The binder covers a largely helical surface of a Streptococcus phage protein, where charged and polar side chains lie beside a loop bearing leucine and proline.

Target sequence: MNKERAINLLDQLSSIIAGKEEEIGKEKTGKLQSALLVAKEDVASKEGVALESSLSRFVQIISKASLPGANLRFTDQERPVWEEFKALTEKAREDGQRGLHLTI

The starting minibinder, 63 residues long, meets this surface with two helices: SETKRRTYEASDRLDVAFGQLDQAAKDGDDAKDQRVRGQIGRNPRVFLRLVKQAAEEEAAANA

Predicted complex (target, then binder):
């Protein structure tokens, strides 16, 4: 995974989330910022399957905040940042999970 | 909504699986790590598909 790009995208996401406090509230904003900080630390310090797991967990946290009944929404300008980060985490999954599949 | 319910259920499954990965790493249990990763393999994709569907249903309701 391109770690420098991933950290740059996480910094952009942190700035985006800071701007959402009115929409999602102070408590949830703080929780998401904490998750962003953990993700940045893990990109810097973890490799392989440990990194993949951490980033999948992070993607779940952000995505859950955007469900009906939750209020996180990305504008058209913000969405490409989020979509690119998700694409990077999918590449990390491919790199870490070679030959490991449940067929259904 | 049914989509919302299914999405939270998929999220809960991921939470359990991520906790099991944490424990496998702590214990150094490579067989459990591989097994849990196999079970997770499609669940993030299923969860993200449900998130997308929920977003699409919301957009349609607001159109």
């Amino acid at each position: 995974m391109n770690k420098e790009r991933a950290i740059n995208l996480l910094d952009q996401l942190s700035s985006i989330i800071a701007g959402k406090e009115e929409e999602i509230g102070k408590e949830k904003t703080g929780k998401l910022q904490s998750a962003l900080l953990v993700a940045k630390e893990d990109v810097a310090s973890k490799e392989g399957v440990a990194l993949e797991s951490s980033l999948s967990r992070f993607v779940q946290i952000i995505s859950k905040a955007s469900l009906p009944g939750a209020n996180l929404r990305f504008t058209d300008q913000e969405r490409p940042v989020w979509e690119e980060f998700k694409a990077l985490t999918e590449k990390a999954r491919e790199d870490g999970q070679r030959g490991l599949h449940l067929t259904i | 909504s049914e989509t919302k319910r299914r999405t939270y259920e998929a999220s809960d499954r991921l939470d359990v699986a991520f906790g099991q990965l944490d424990q496998a790493a702590k214990d150094g249990d490579d067989a459990k790590d591989q097994r849990v990763r196999g079970q997770i393999g499609r669940n993030p994709r299923v969860f993200l598909r449900l998130v997308k569907q929920a977003a699409e249903e919301e957009a349609a309701a607001n159109a």

Structures and effects here are all predicted; none comes from measurement. Each variant alters the working design, the best binder so far, so replaced residues are always the binder's.

Binder Lys4 rests on target Pro68, and Val51 on target Ser63 and Leu67. Might leucine in place of Lys4, with isoleucine in place of Val51, weaken binding?

Result: No; predicted binding is similar, and neither is kept. Leu4 adds target Leu67, while Ile51 touches the same partners as valine.

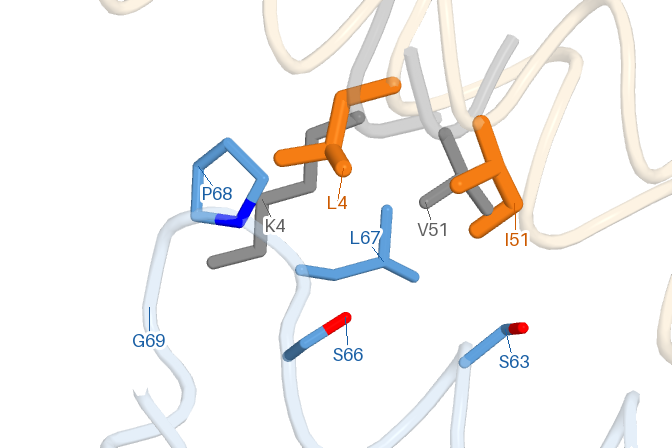
Leucine at 4 and isoleucine at 51 near target Ser63, Leu67 and Pro68, with old side chains gray, new ones orange and target residues blue. Here and below, any dashes link polar atoms that lie close in one sampled model; the description keeps to bonds found in a majority of the models.

Binder Asp33, in the second helix, has no lasting target contact. How does valine in place of Asp33 affect binding?

Result: Much tighter binding is predicted, and this becomes the working design. Valine makes no lasting contact either, but the binder shifts, bringing its Ser11 to target Lys64 and its Phe18 to target Ser53. Contacts at position 33 do not explain the gain.

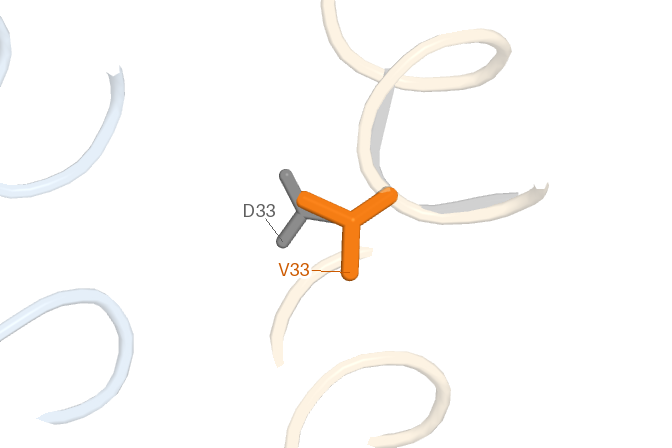
Valine in place of Asp33, with the old binder laid onto the new pose.

Binder Phe47 lies against target Gln60, Ser63 and Lys64. Is lysine in place of Phe47 better, worse or the same for binding?

Result: Far worse, by prediction. The binder cannot be placed reliably, perhaps because a broad ring gives way to a positive charge beside target Lys64.

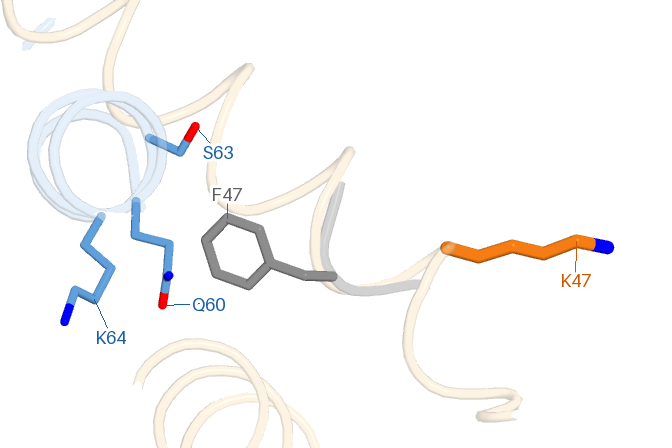
Lysine at 47, laid onto the earlier pose, near target Gln60, Ser63 and Lys64.

Binder Arg37 forms a salt bridge with target Glu52 and touches target Gln97. Might alanine in place of Arg37 bind more poorly?

Result: Yes, far poorer binding is expected. No dependable complex emerges, plausibly because a methyl group cannot supply the polar link.

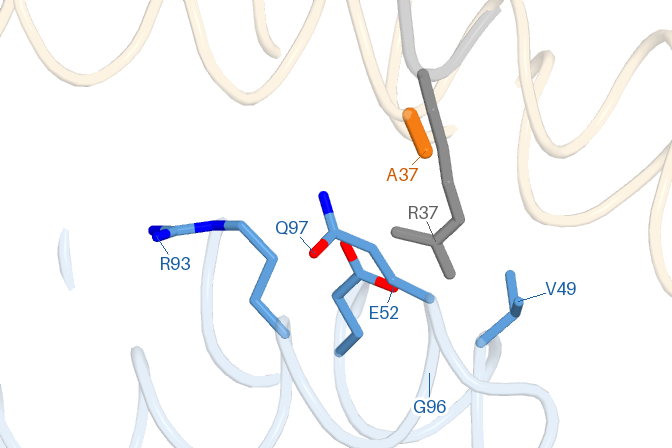
Alanine at 37, laid onto the earlier pose, near target Glu52 and Gln97.

Binder Ser11, in the first helix, hydrogen-bonds to target Gln60 and Lys64. How does aspartate in place of Ser11 compare with the working design?

Result: It should bind much more weakly. Its placement is uncertain; a larger, charged group may fit this close approach badly.

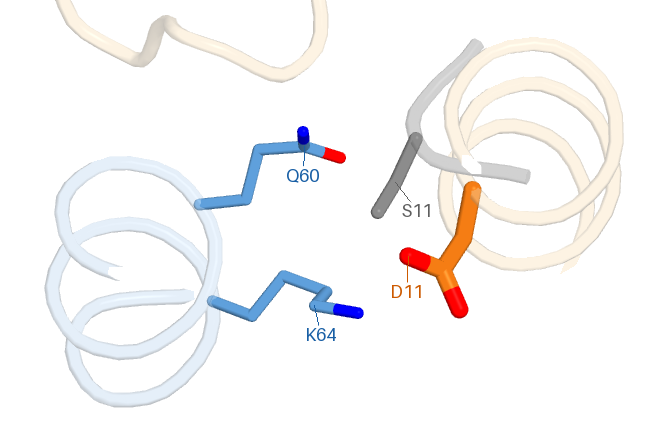
Aspartate at 11, laid onto the earlier pose, near target Gln60 and Lys64.

Binder Leu14 touches target Gln60, and Phe18 covers target Ser53 and Ser56. Is lysine in place of both better, worse or the same?

Result: Far worse in the prediction, with no settled binding position. Trading hydrophobic packing for positive charges near target Arg57 and Lys64 probably hurts, though the two effects cannot be separated.

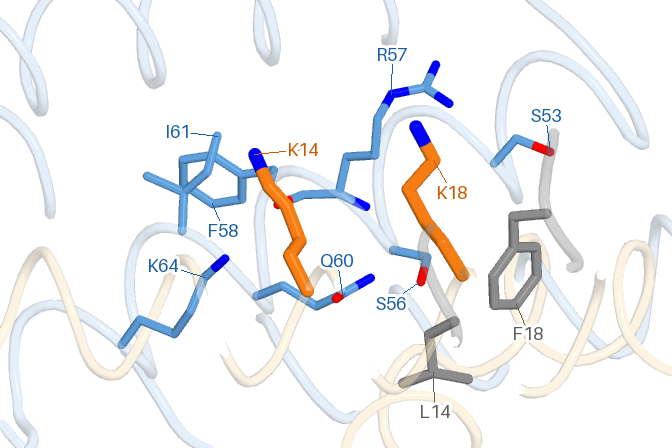
Lysines at 14 and 18, laid onto the earlier pose, near target Ser56, Arg57 and Gln60.

Binder Arg37 pairs with target Glu52, while Leu48 grazes target Val59, Ser63 and Lys86. Might isoleucine in place of Arg37, with arginine in place of Leu48, weaken binding?

Result: Yes, much weaker binding is expected, and the arrangement is unresolved. The lost salt bridge, a new charge near target Lys86, or both could be responsible.

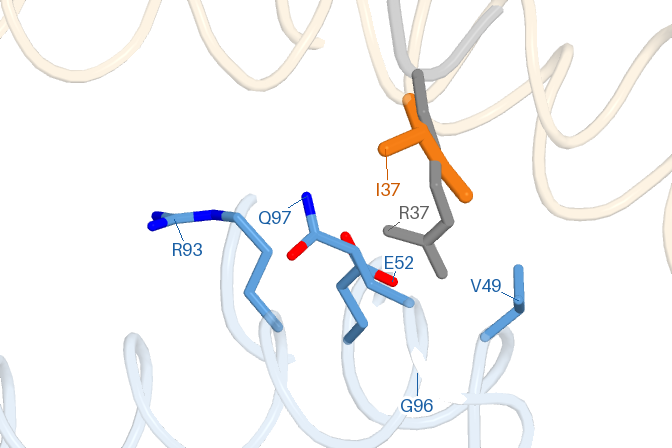
Isoleucine at 37, laid onto the earlier pose, near target Val49 and Glu52.

Binder Lys4 now hydrogen-bonds to the backbone of target Pro68, and Arg37 still meets target Glu52 and Gln97. How does leucine in place of Lys4, with asparagine in place of Arg37, compare?

Result: It should bind more tightly, and both replacements join the working design. Leu4 lies against target Leu67 and Pro68; Asn37 touches target Val49 and hydrogen-bonds to target Arg93. Both look chemically well matched, but neither earns the credit alone.

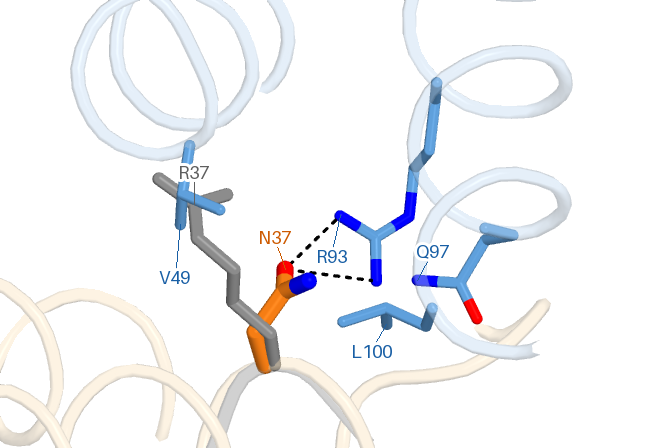
Asparagine at 37 near target Val49 and Arg93, with the old binder laid onto the new pose.

Binder Ile40 only brushes target Arg93. Is tryptophan in place of Ile40 better, worse or the same?

Result: Worse, as modelled. The ring finds no lasting partner, and binder Asn37 loses its backbone hydrogen bond to target Arg93, suggesting that the bulk disturbs its neighbours.

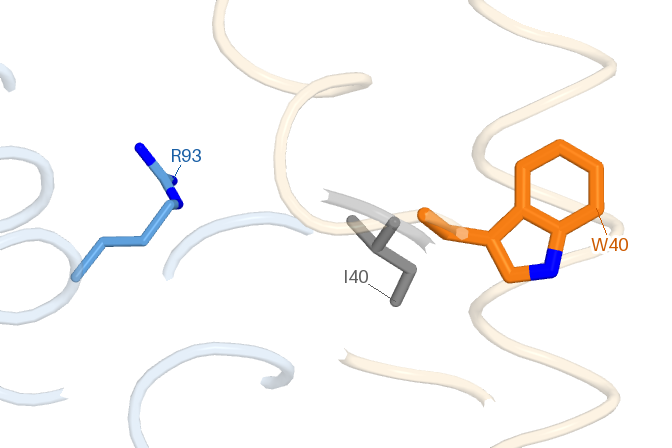
Tryptophan in place of Ile40, near target Arg93.

Binder Asn37 engages target Val49 and Arg93. Might alanine in place of Asn37 bind more poorly?

Result: Yes, far poorer binding is expected. Alanine still touches target Val49 but loses the hydrogen bonds to target Arg93, again suggesting that this position needs a polar group.

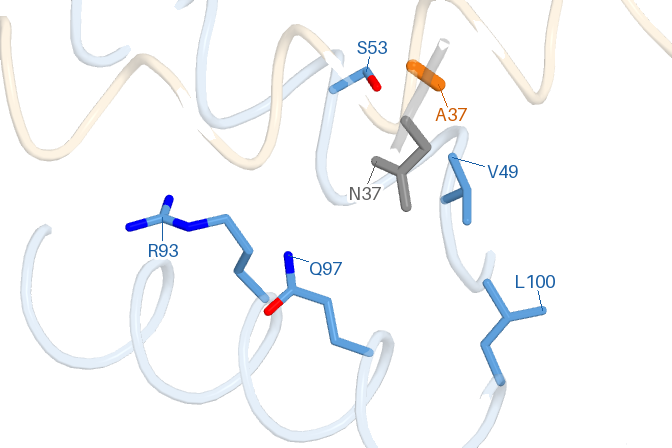
Alanine in place of Asn37, near target Val49 and Arg93.

Binder Leu4 sits on target Leu67 and Pro68, and Leu14 on target Gln60. How does aspartate in place of Leu4, with proline in place of Leu14, compare?

Result: Much weaker binding is predicted, without a trustworthy complex. Aspartate may suit the nonpolar loop poorly, and proline may distort the first helix; either could account for the loss.

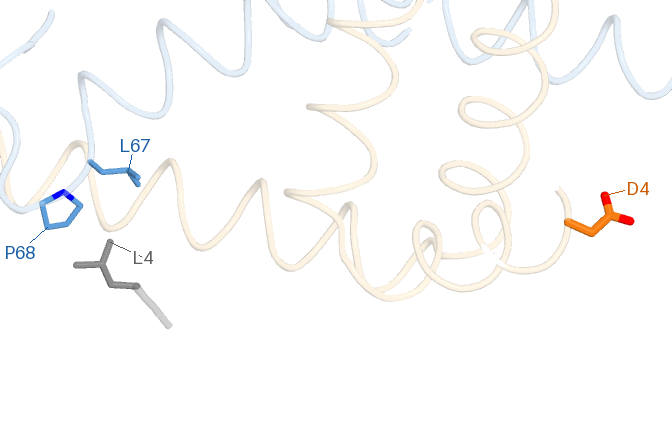
Aspartate at 4, laid onto the earlier pose, near target Leu67 and Pro68.

Binder Pro44, in the second helix, leans on target Arg93. Is serine in place of Pro44 better, worse or the same?

Result: Far better, by prediction, and it joins the working design. Serine merely skims target Ser56, but binder Asn37 gains a hydrogen bond to target Glu52, and binder Asp22 a salt bridge to target Arg57. Removing proline may let the helix settle more favorably.

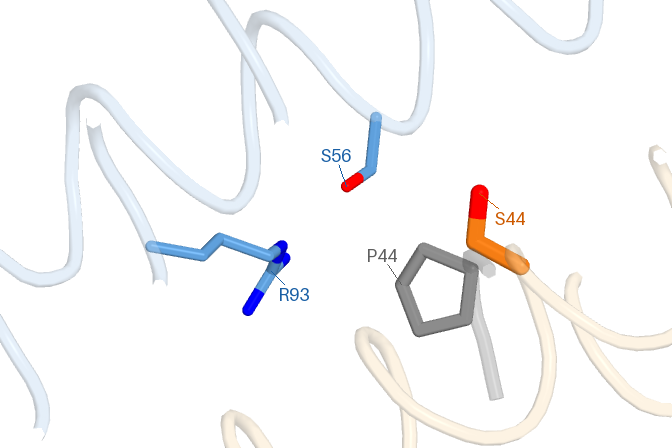
Serine in place of Pro44, near target Ser56 and Arg93.

Binder Leu21 just reaches target Val49 and Ser53. Might methionine in place of Leu21 weaken binding?

Result: No; binding should be similar, so leucine stays. Methionine meets both residues more fully, without evident benefit.

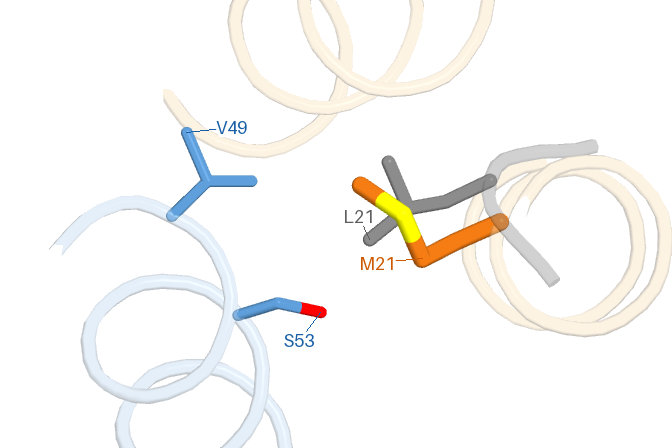
Methionine in place of Leu21, near target Val49 and Ser53.

Binder Arg45 forms a salt bridge with target Glu90. How does lysine in place of Arg45 compare?

Result: It should bind about as the working design does, and arginine stays. Lysine preserves both the charge and the bridge.

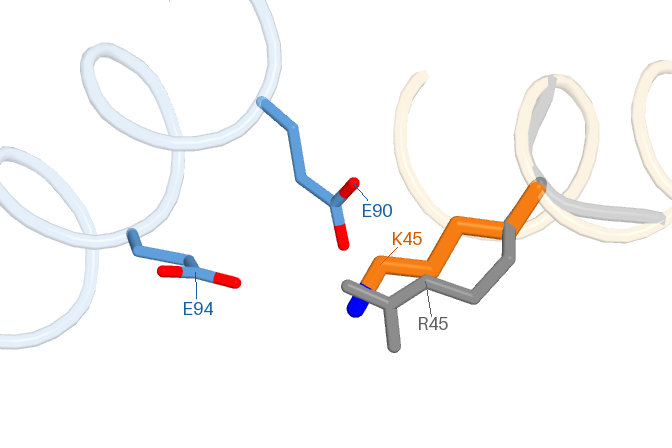
Lysine in place of Arg45, near target Glu90 and Glu94.

Binder Asn37 contacts target Val49, Glu52 and Arg93, while Val51 rests on target Ser63 and Leu67. Is glycine in place of Asn37, with alanine in place of Val51, better, worse or the same?

Result: Worse, as computed. Gly37 only grazes target Val49 and Ser53, and Ala51 scarcely reaches target Leu67. Lost hydrogen bonds and thinner packing may both contribute.

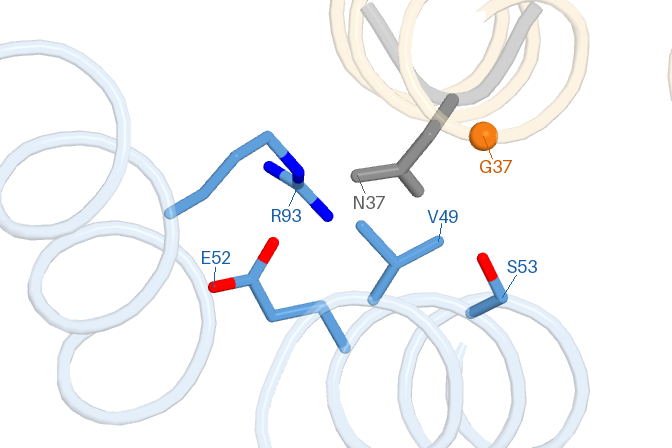
Glycine in place of Asn37, near target Val49, Glu52 and Arg93.

Binder Leu21 remains in light contact with target Val49 and Ser53. Might phenylalanine in place of Leu21 bind more poorly?

Result: No; similar binding is expected, and leucine again stays. The ring presses on both residues, but binder Val33 loses target Val49, perhaps offsetting any gain.

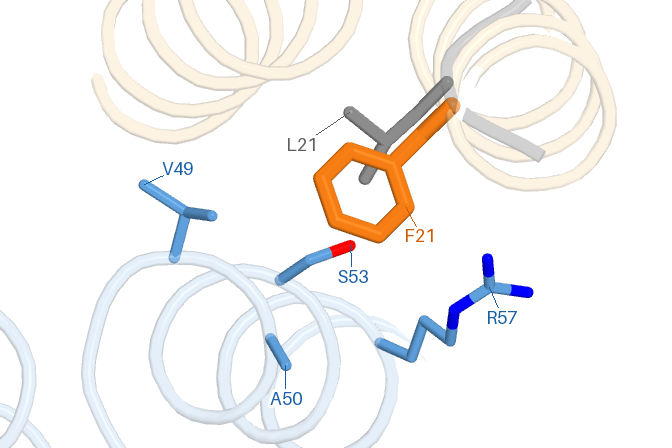
Phenylalanine in place of Leu21, near target Val49 and Ser53.

Binder Asp22 pairs with target Arg57. How does proline in place of Asp22 compare?

Result: Predicted binding is about the same, and aspartate stays. Proline has no lasting contact, but binder Asp15 takes up a salt bridge with target Arg57, which may compensate.

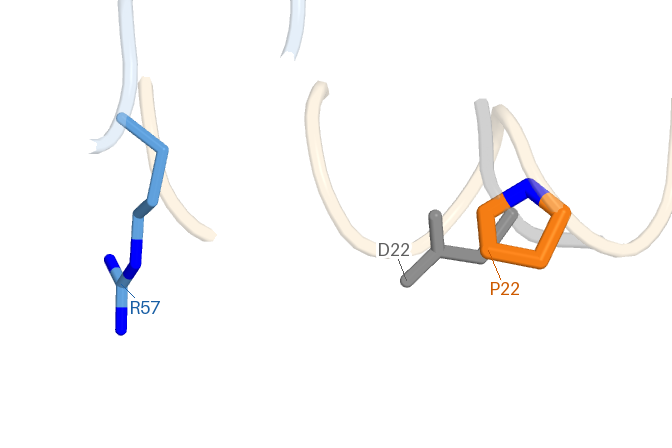
Proline in place of Asp22, near target Arg57.

Binder Arg45 still pairs with target Glu90. Is valine in place of Arg45 better, worse or the same?

Result: About the same in the prediction, so it is not kept. Valine loses touch with the target, implying that this bridge contributes little.

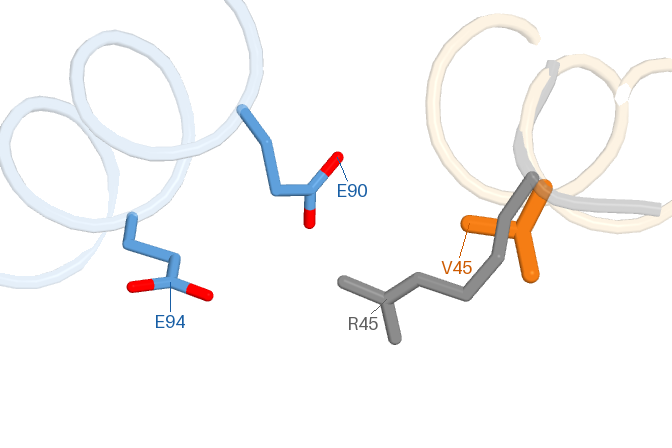
Valine in place of Arg45, near target Glu90 and Glu94.

Binder Ala54 sits against target Pro68. Might proline in place of Ala54 weaken binding?

Result: Yes, poorer binding is expected. Proline keeps the contact, but binder Glu58 no longer rests on target Pro68, possibly because proline strains the second helix.

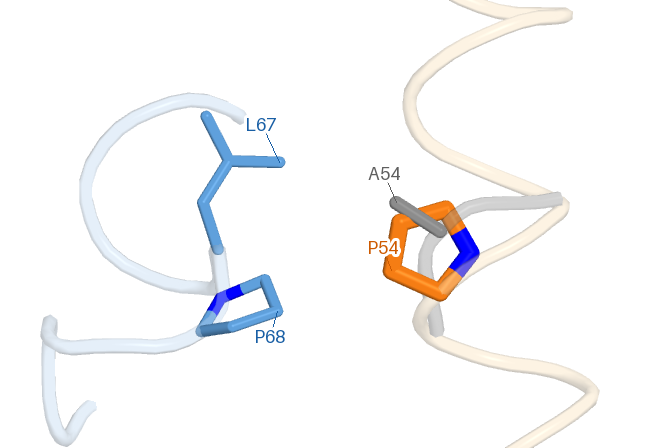
Proline in place of Ala54, near target Leu67 and Pro68.

The best design overall carries Leu4, Val33, Asn37 and Ser44, and is predicted to bind far better than the start: SETLRRTYEASDRLDVAFGQLDQAAKDGDDAKVQRVNGQIGRNSRVFLRLVKQAAEEEAAANA

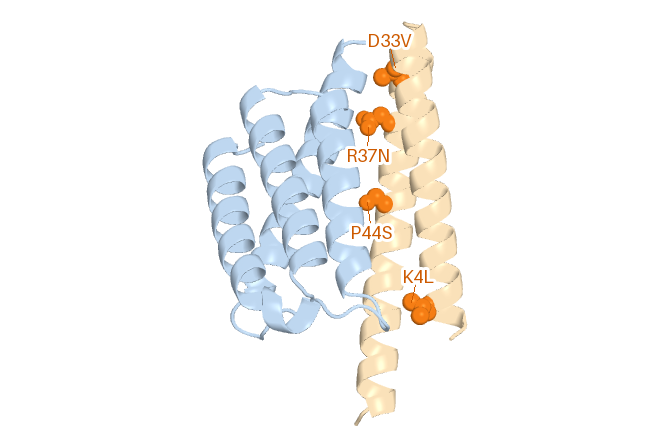
The final complex, with the target pale blue, the binder pale orange and side chains that differ from the start as orange spheres.

The predictions favor a hydrophobic binder face, with Phe47 and probably Leu14 and Phe18, along the target helix from Ser56 to Lys64, and a small hydrogen-bonding residue, Ser11, beside target Gln60. Binder position 37 appears to need a polar side chain that reaches target Glu52 or Arg93. Nonpolar Leu4, Val51 and Ala54 cover the target loop at Leu67 and Pro68. Valine at binder position 33 and serine at 44 are strongly favored over aspartate and proline, despite little direct contact, while positions 21, 22 and 45 tolerate the replacements tried.

The predictions argue against new charges on the hydrophobic face or at position 11, alanine at 37, tryptophan at 40, and proline at 44 or 54 in the second helix.